The surface that the binder covers is a mixed patch: a greasy, aromatic strip flanked by positively charged side chains, with polar groups scattered between them. It belongs to the small ribosomal subunit protein bS16 from Bdellovibrionales, a protein that in bacteria helps the small subunit assemble around its RNA. The outcomes reported here are computed predictions of how binding changes, not measurements, and the structures are computed models too.

Target, bS16 (possibly one domain of it): MVVIRLARFGKKHLSLYRVTVADQKYAATGRYLEIVGHFNQIPKGKDVGLTLKMDRVNHWIKLGAKPTERVMGLIRKYEKTEQKT
Binder, the 94-residue starting design: SRAKRRAKRNIRLLLESISIARNNPENFSGDDLDTLARFRSGAESLLARVDDADPEELDRIEDEMYRAMFAFLTFVAKRSSALYTRAMDILDQQ

Co-folded model of the target and the binder:
């Protein structure tokens, strides 16, 4: 099953993640099909906390990929920010 | 040391990804090109600090490198999906 999930990277005290499309059977930090964004859980100052390539995310969902609950939350947050005036 | 060699390798991968963006200037305004130059200069400054760093300074250098990497990736993602993908592929080697 293809999933859209977070894969931690960098150092363990940094809450940095890649948003990956991968087969569920591989480890979260292992083999992936595409990287569709990145997320900093604790951004500082002017740091952008969340970047998603929504055209790629929507493409994979249309093909049957399943976002995790955390990724669904990020998608909702990202879409709110894009609609904000 | 092994930690310093790893830090330098990771910073050089960041520099490589920035260089690819700068070598494709058609995706960027003049102000964007100035911003790319600042990303490059910042990463060069990090690299220059590695050899003399004690372990605490090396940890700070690596933290700064990852934050700079995210800022750079965000900047490129807004401007070119193709360059974002190329940059992410290079940085995945870290």
């Amino acid at each position: 099953m293809v999933v859209i999930r977070l894969a931690r990277f960098g150092k363990k005290h940094l809450s940095l993640y890649r948003v990956t499309v991968a087969d569920q059977k591989y480890a979260a930090t292992g083999r992936y099909l595409e990287i569709v964004g990145h997320f900093n859980q604790i951004p500082k100052g002017k740091d952008v906390g969340l970047t998603l390539k929504m055209d790629r995310v929507n493409h994979w969902i249309k093909l049957g990929a399943k976002p995790t609950e955390r990724v669904m939350g990020l998608i909702r947050k990202y879409e709110k920010t894009e609609q904000k005036t | 040391s092994r930690a310093k060699r790893r830090a330098k390798r990771n910073i050089r991968l960041l520099l490589e990804s920035i260089s690819i963006a700068r070598n494709n200037p058609e995706n960027f305004s003049g102000d964007d090109l100035d911003t790319l130059a600042r990303f490059r200069s910042g990463a060069e400054s990090l690299l220059a600090r590695v050899d003399d760093a004690d372990p605490e300074e090396l940890d700070r250098i690596e933290d700064e490198m990852y934050r700079a990497m995210f800022a750079f990736l965000t900047f490129v993602a807004k401007r070119s999906s193709a360059l974002y993908t190329r940059a992410m592929d290079i940085l995945d080697q870290q």

On the target, the loop residues Phe9, Gly10 and Lys11 led into His13, Leu14 and Leu16, and beside them lay the strand residues His38, Phe39 and Asn40. Val48, Thr51 and Lys53 lined one edge, while Arg18, Tyr32 and Ile35 lined another. The binder met this surface with its third and fourth helices. On helix 3, Asp59, Glu62 and Asp63 formed salt bridges with the target's Lys11, and Tyr66 and Phe70 covered the greasy strip. On helix 4, Tyr84 sat against His38 and Lys53, Met88 against Arg18 and Ile35, and Asp92 paired with Arg18. This design was the first reference.

Trial 1 combined D59N, Y66I and D92L. The calculation found almost nothing to separate it from the reference, which stayed in place. Asn59 lost the salt bridge with the target's Lys11, and Ile66 let go of the Phe9 to Lys11 loop but still packed on Leu14 and Leu16. Leu92 gave up the salt bridge with Arg18, yet lay against Arg18 and Phe9. New nonpolar contacts may have offset the lost charge pairing.

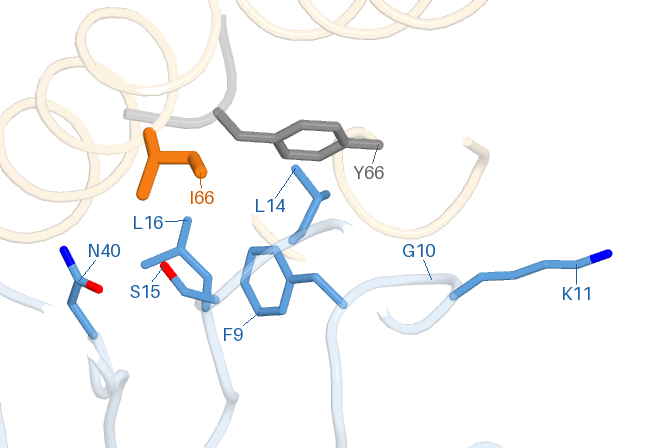
Close-up of Y66I near the target's Phe9, Lys11, Leu14 and Leu16, with the old side chain gray, the new one orange and the target's residues blue. Each close-up shows one of several predicted models, with close polar atoms joined by dashes; the discussion ignores those that don't recur across predictions.

Trial 2 paired A68G with D89L, both on the binder. It ranked level with the reference, which was kept. Neither original side chain had a steady contact with the target. Gly68 made none either, and Leu89 only grazed the target's Tyr32. The backbone hydrogen bond from the binder's Ala77 to Lys53 disappeared. With so little changed at the interface, a near tie is unsurprising.

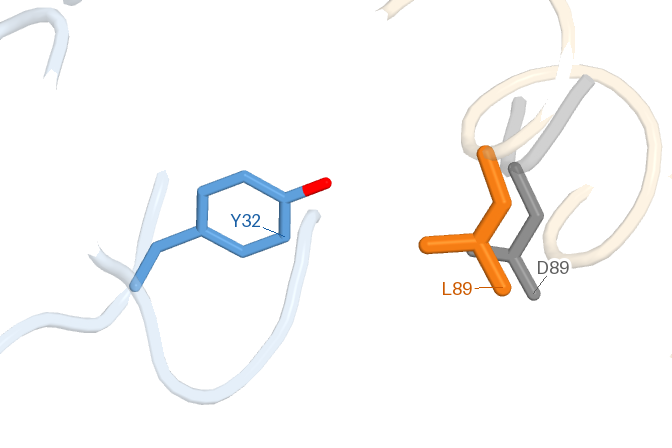
Close-up of D89L beside the target's Tyr32.

In trial 3 the replacements were E62N, Y66W and L91P. Together they were strongly disfavored by the calculation, and the reference was unchanged. Glu62 had paired with Lys11, Tyr66 had covered the loop and the leucines, and Leu91 had faced no target residue. The model of the variant was too uncertain to show what replaced those contacts. One plausible reason is Pro91, since proline fits poorly within a helix, but the trial cannot separate the three changes.

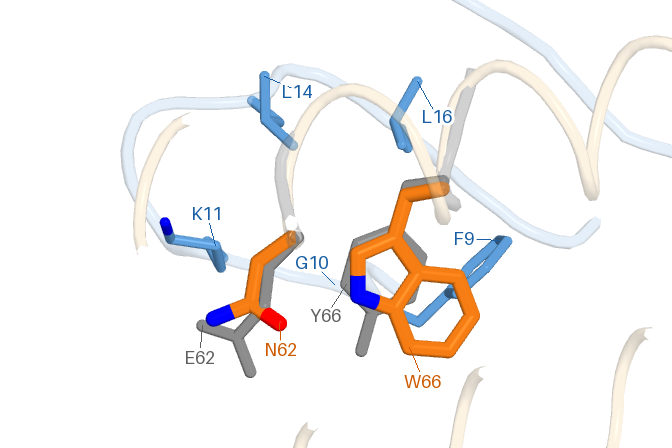
Close-up of Y66W and E62N, laid onto the earlier design's pose, near the target's Phe9, Lys11, Leu14 and Leu16.

Trial 4 brought F70N and L73I. It came out about even, so neither was carried forward. Phe70 had packed on Phe9, Leu16, His38, Phe39 and Asn40, whereas Asn70 made only light contact in that area. Ile73 packed on His38, which Leu73 had just brushed. Elsewhere, Tyr66 lost Leu16 and Thr74 lost its hydrogen bond to Thr51. The contacts alone would suggest a poorer result, and they do not explain the tie.

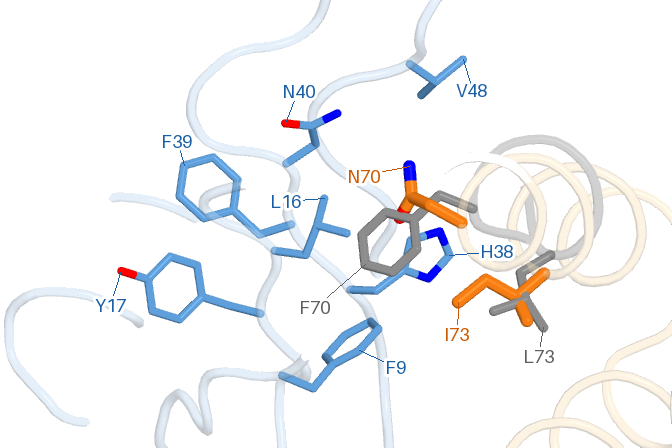
Close-up of F70N and L73I near the target's Leu16, His38, Asn40 and Val48.

Trial 5 joined F70V to Y84F. The pair was predicted to destabilize the complex severely, and the reference stood. Val70 was a much smaller replacement for the phenylalanine on the greasy strip. Phe84 kept the aromatic ring of Tyr84 but not the hydroxyl, so it could not make the side-chain hydrogen bond to His38. That loss may have contributed, though no reliable pose emerged and the two effects cannot be divided.

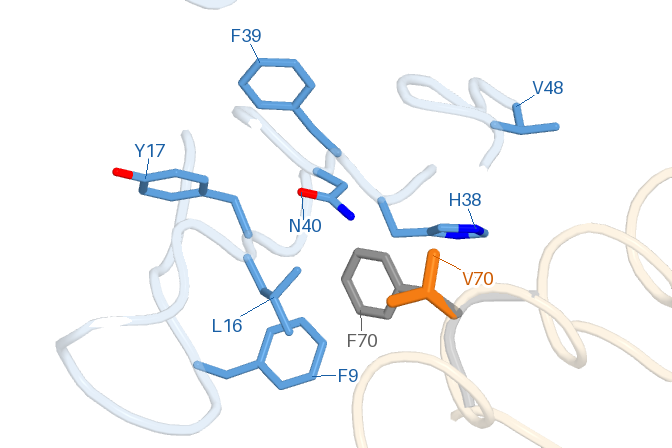
Close-up of F70V, laid onto the earlier design's pose, near the target's Phe9, Leu16, His38 and Phe39.

Trial 6 tested Y66R with L73Y. It ranked lower than the reference, which was retained. At position 66, a tyrosine that had packed across the loop and both leucines gave way to a positively charged side chain, close to the target's own Lys11. Repulsion between like charges is a reasonable suspicion. Tyr73 replaced a leucine that had touched His38 only lightly, and its share is unknown because the modelled interface was unclear.

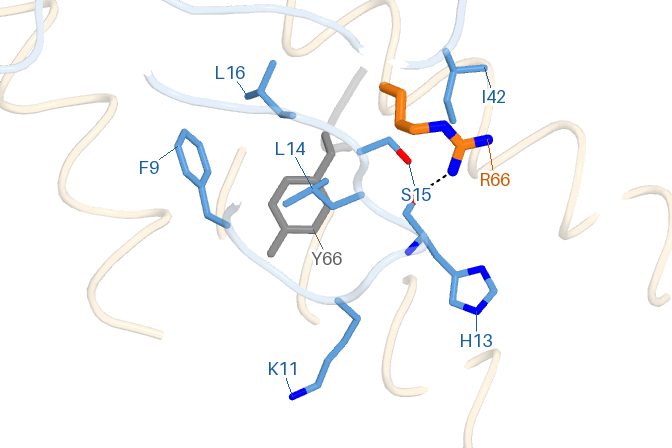
Close-up of Y66R near the target's Phe9, Lys11, Leu14 and Leu16.

Trial 7 changed helix 4 through M88D and L91Q. The calculation disfavored the combination, and the reference did not move. Met88 had rested on Arg18 and Ile35, while Leu91 had no steady partner on the target. A charged Asp88 could suit Arg18 but would be a poor match for the nonpolar Ile35, which may be why the swap was expected to hurt. The new contacts could not be read with confidence.

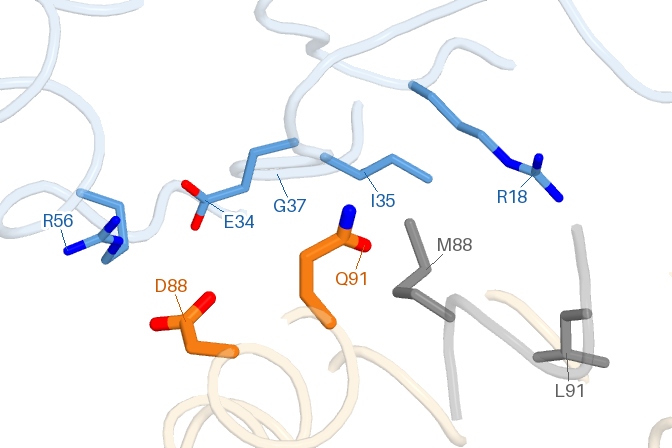
Close-up of M88D and L91Q, laid onto the earlier design's pose, near the target's Arg18 and Ile35.

Trial 8 made the replacements Y66F and L91F. The outcome was close to neutral, and the reference remained. Phe66 still packed on Gly10, Lys11, Leu14 and Leu16, losing only Phe9, and Phe91 met nothing steady on the target. Met88 gained His38, while Ala77 lost its backbone hydrogen bond to Lys53. Phe66 kept the aromatic ring, which probably preserved most of what Tyr66 had offered.

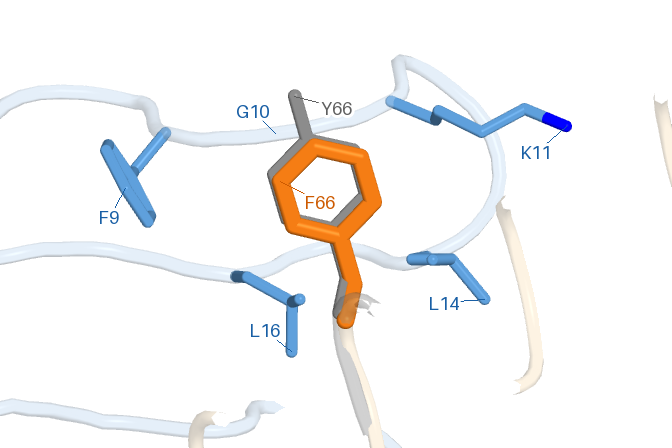
Close-up of Y66F near the target's Gly10, Lys11, Leu14 and Leu16.

Trial 9 put N23A, F70S and D89L together. It was expected to hurt binding, and none of the three was kept. Ala23 lay away from the target, as Asn23 had, and Leu89 again only skimmed Tyr32. Ser70, small and polar, made just faint contact where Phe70 had packed firmly. That loss of nonpolar surface may be the reason, although Asn70 had made similarly light contact in a set that held level. Ser81 also lost its hydrogen bond to Lys53, while Glu62 gained packing on Lys11.

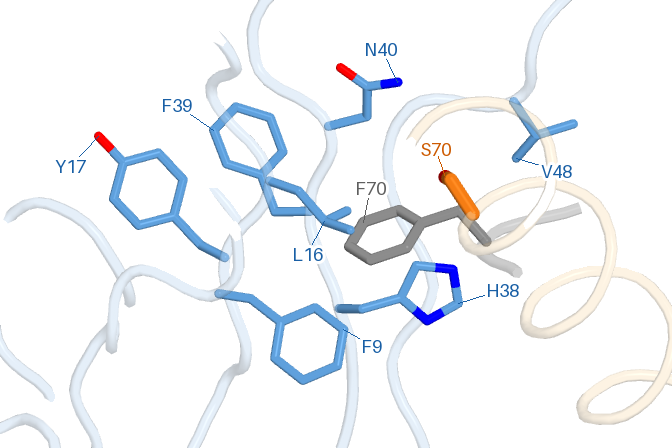
Close-up of F70S near the target's Phe9, Leu16, His38 and Phe39.

Trial 10 carried D59L and Y84I. The complex was predicted to be greatly destabilized, leaving the reference as it was. Leu59 could not form the salt bridge that Asp59 had made with Lys11, though Asn59 had also lacked it in a set that came out even. Ile84 could not form the side-chain hydrogen bond that Tyr84 had made to His38, and it had no aromatic ring to pack on Gly37, His38 and Lys53. The change at 84 may therefore explain much of the drop, but no dependable pose was available to test the idea.

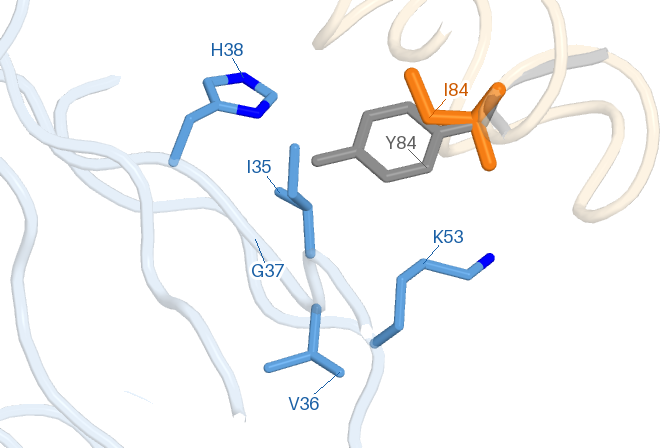
Close-up of Y84I, laid onto the earlier design's pose, near the target's Ile35, Gly37, His38 and Lys53.

Trial 11 consisted of Y66L and T85A. It ranked higher, so both replacements were carried into a new reference. The contacts do not readily explain why. Leu66 packed only on Leu14, having given up the loop and Leu16, and position 85 had no steady target contact before or after. Phe70 did gain packing on Val48. Either replacement, or the two together, could be responsible.

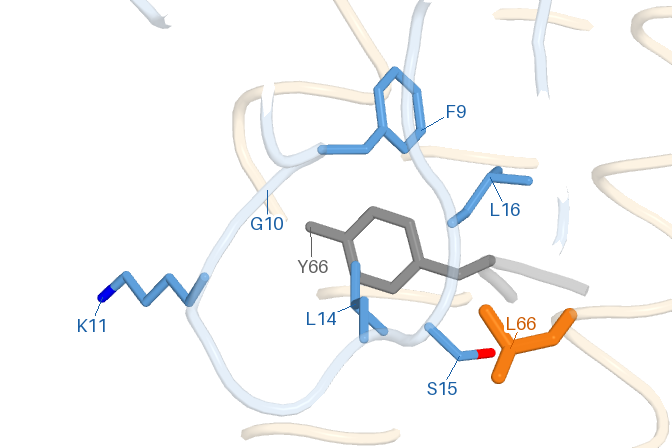
Close-up of Y66L near the target's Phe9, Lys11, Leu14 and Leu16.

Trial 12 started from that design and added L66Y, A71N and Y84H, the first of which restored the original tyrosine. The set was favored by the calculation and became the reference, with Ala85 still present. The binder's pose shifted. Tyr66 again covered Phe9, Gly10, Lys11 and Leu14, and Asp59 and Glu62 gained salt bridges with Lys11. His84 packed on Ile35 and Lys53 and hydrogen-bonded to His38 and Lys53, so a polar ring appears to suit this spot. Asn71 merely touched Asp47. Some contacts were lost, including Phe70 with Val48, and the gain belongs to the set as a whole.

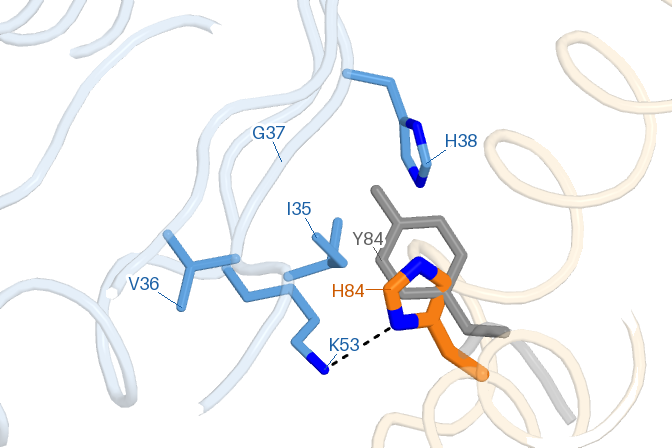
Close-up of Y84H near the target's Ile35, Gly37, His38 and Lys53.

Trial 13 introduced R67M and D92E. The pair ranked lower, and the reference was not altered. Met67 packed on Leu16, where Arg67 had made only slight contact with Leu14 and Leu16. Glu92 kept the salt bridge with Arg18 but lost the hydrogen bond and packing that Asp92 had shared with Tyr32. The longer acid may therefore fit this corner less well, though this trial alone could not clear Met67.

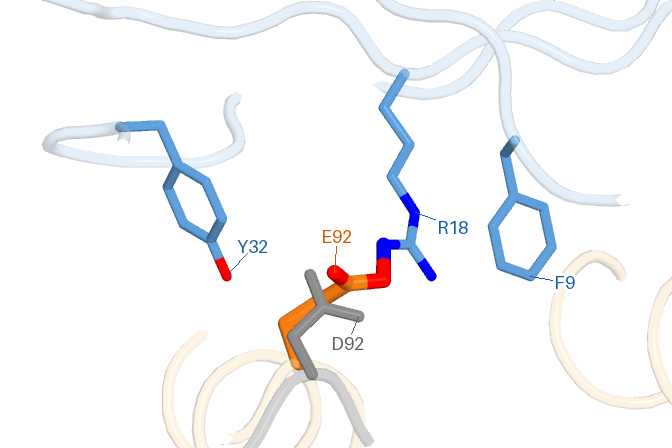
Close-up of D92E near the target's Phe9, Arg18 and Tyr32.

Trial 14 applied Y66S and F70D. It was very strongly disfavored, and the reference held. The two aromatic side chains that had covered Phe9, Leu14, Leu16 and the neighboring strand were exchanged for a small polar one and a charged one. Burying a charge against nonpolar surface is usually costly, which is a likely reason here. The pose was too doubtful to reveal any compensating contact.

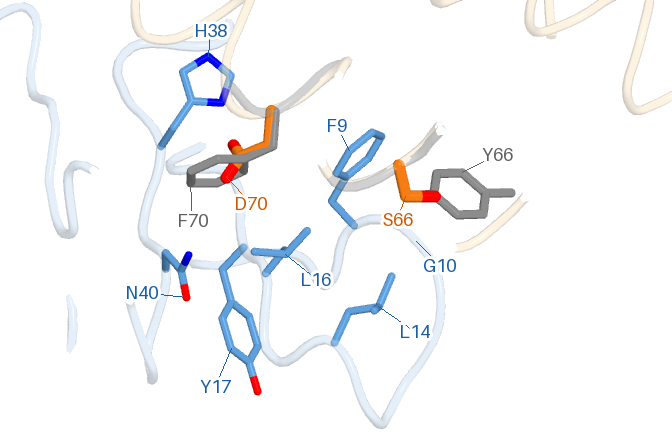
Close-up of F70D and Y66S, laid onto the earlier design's pose, near the target's Phe9, Leu14, Leu16 and His38.

Trial 15 returned to R67M, this time alongside S19A. The combination was predicted to stabilize the complex, and both changes entered the reference. Met67 once more packed on Leu16, a sensible match of nonpolar groups, and Ser81 gained a backbone hydrogen bond to Lys53. Position 19 touched nothing on the target in either form. Since Met67 had ranked lower beside Glu92, the comparison casts suspicion on D92E, unless S19A supplied the benefit.

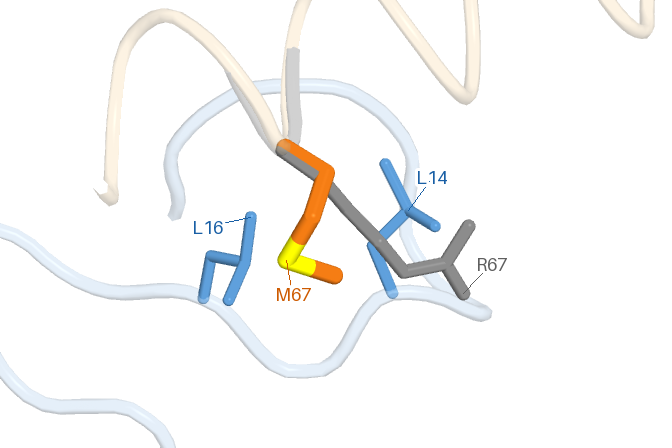
Close-up of R67M near the target's Leu14 and Leu16.

Trial 16 substituted D63N and F70W. The calculation placed it far below the reference, which stayed put. Asp63 had formed a salt bridge with Lys11, hydrogen-bonded to His13 and packed on Leu14; the uncharged Asn63 could not provide that salt bridge. Trp70 was larger than the phenylalanine that had packed on Leu16, His38, Phe39 and Asn40. The lost charge pairing may have mattered, but the blurred model leaves the blame shared.

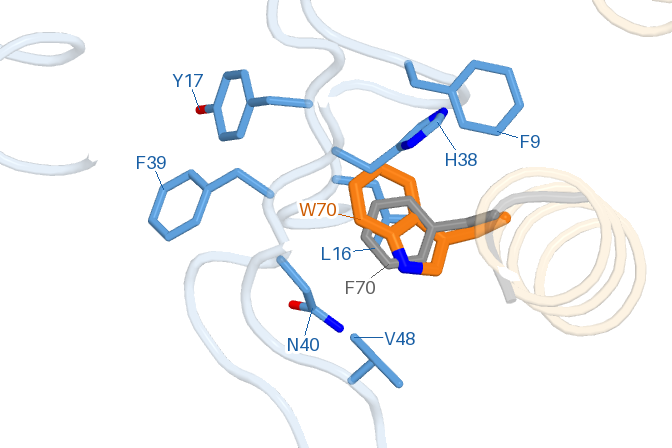
Close-up of F70W near the target's Leu16, His38, Phe39 and Asn40.

Trial 17 held F70M and Q94S. It was expected to hurt badly, and the reference persisted. Gln94, in the loop at the chain's end, had no steady target contact, so attention falls on position 70. Methionine is nonpolar like phenylalanine but has no aromatic ring, which may be what the strip around His38 and Phe39 missed. No trustworthy pose was obtained to confirm it.

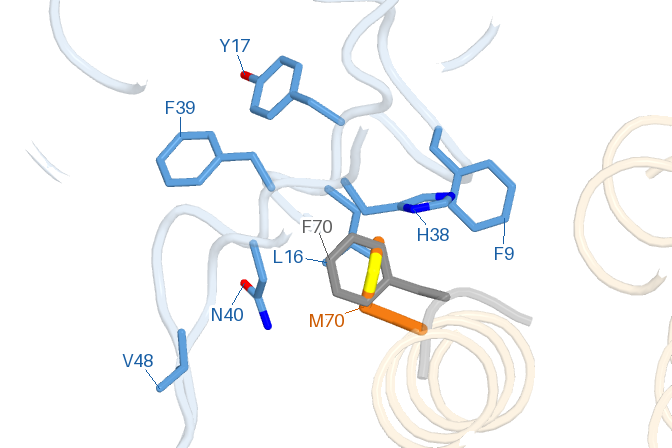
Close-up of F70M near the target's Leu16, His38, Phe39 and Asn40.

Trial 18 comprised N10R, N71D and L91M. It ranked far lower, and the reference was preserved. None of these positions held a steady target contact before or after. The losses came elsewhere: Met67 from Leu16, Thr74 from Val48, and Ser81's backbone hydrogen bond to Lys53, against a gain of Phe9 by Phe70. Those losses fit the direction of the result, but how the replacements caused them is not evident.

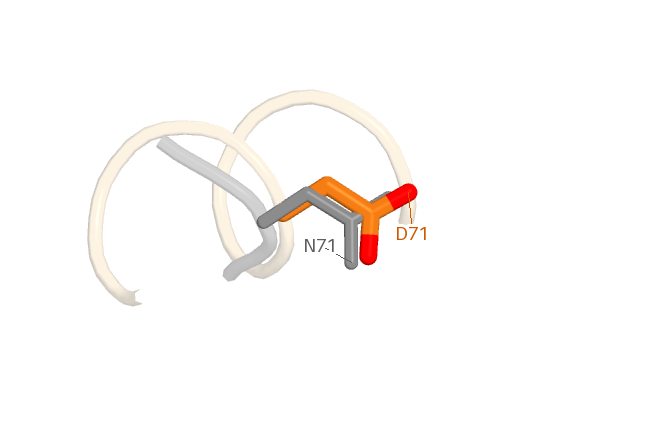
Close-up of N71D, with no target residue close enough to be drawn.

Trial 19 assembled F70S, T74Q and S81E. The complex was predicted to be heavily destabilized, and the reference was left intact. Phe70 had packed on the central strip, Thr74 on Val48 and Thr51, and Ser81 had hydrogen-bonded to Lys53 through both backbone and side chain. Losing the large nonpolar Phe70 probably hurt, as it may have in the earlier serine trial. The uncertain pose hides what Gln74 and Glu81 did.

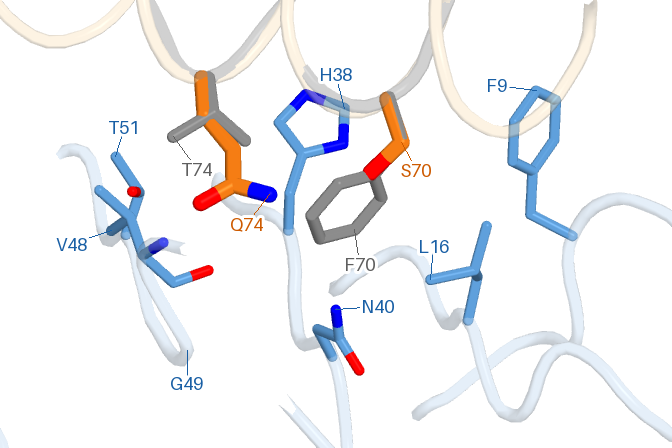
Close-up of F70S and T74Q, laid onto the earlier design's pose, near the target's Leu16, His38, Val48 and Thr51.

The best design overall was therefore the one from trial 15, which the calculation ranked far higher than the start. It carried S19A, R67M, A71N, Y84H and T85A, with Tyr66 back in its original form.

Final binder: SRAKRRAKRNIRLLLESIAIARNNPENFSGDDLDTLARFRSGAESLLARVDDADPEELDRIEDEMYMAMFNFLTFVAKRSSALHARAMDILDQQ

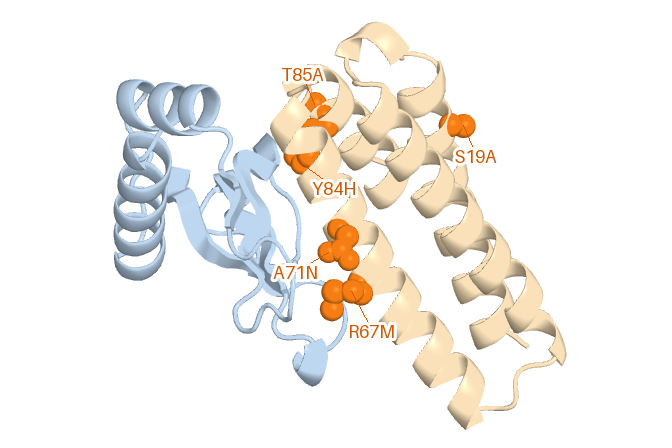
The whole final complex, with the target pale blue, the binder pale orange, and the side chains that differ from the start shown as orange spheres.

What this target wants, as far as the predictions show, is a binder that joins a nonpolar center to a polar, partly acidic rim. Phe70 is the central position. No replacement there ranked higher, and valine, methionine, tryptophan, serine and aspartate all appeared in sets that ranked lower. Asparagine came out level, so the preference for phenylalanine is strong but not absolute. Position 66 is more forgiving: tyrosine, phenylalanine, leucine and isoleucine all appeared in designs that held level or better, while arginine, serine and tryptophan came with losses.

Around Lys11, the predictions favor keeping Asp59, Glu62 and Asp63, although D59N was tolerated in one combination. At position 84, they favor a ring that can hydrogen-bond near His38 and Lys53: histidine came with a gain, phenylalanine and isoleucine with large losses. Methionine at 67 suits Leu16, and methionine at 88 suits Ile35 better than aspartate seems to. Asp92 looks preferable to glutamate beside Arg18 and Tyr32, though leucine once held level.

The things to avoid, on these predictions, are charge or small polar groups in the center, positive charge near Lys11, and proline within the helices. Positions that never touch the target also deserve care, since changes there accompanied both gains and steep losses. All these replacements were tried in company, so each lesson is a lead to test singly, not a settled rule.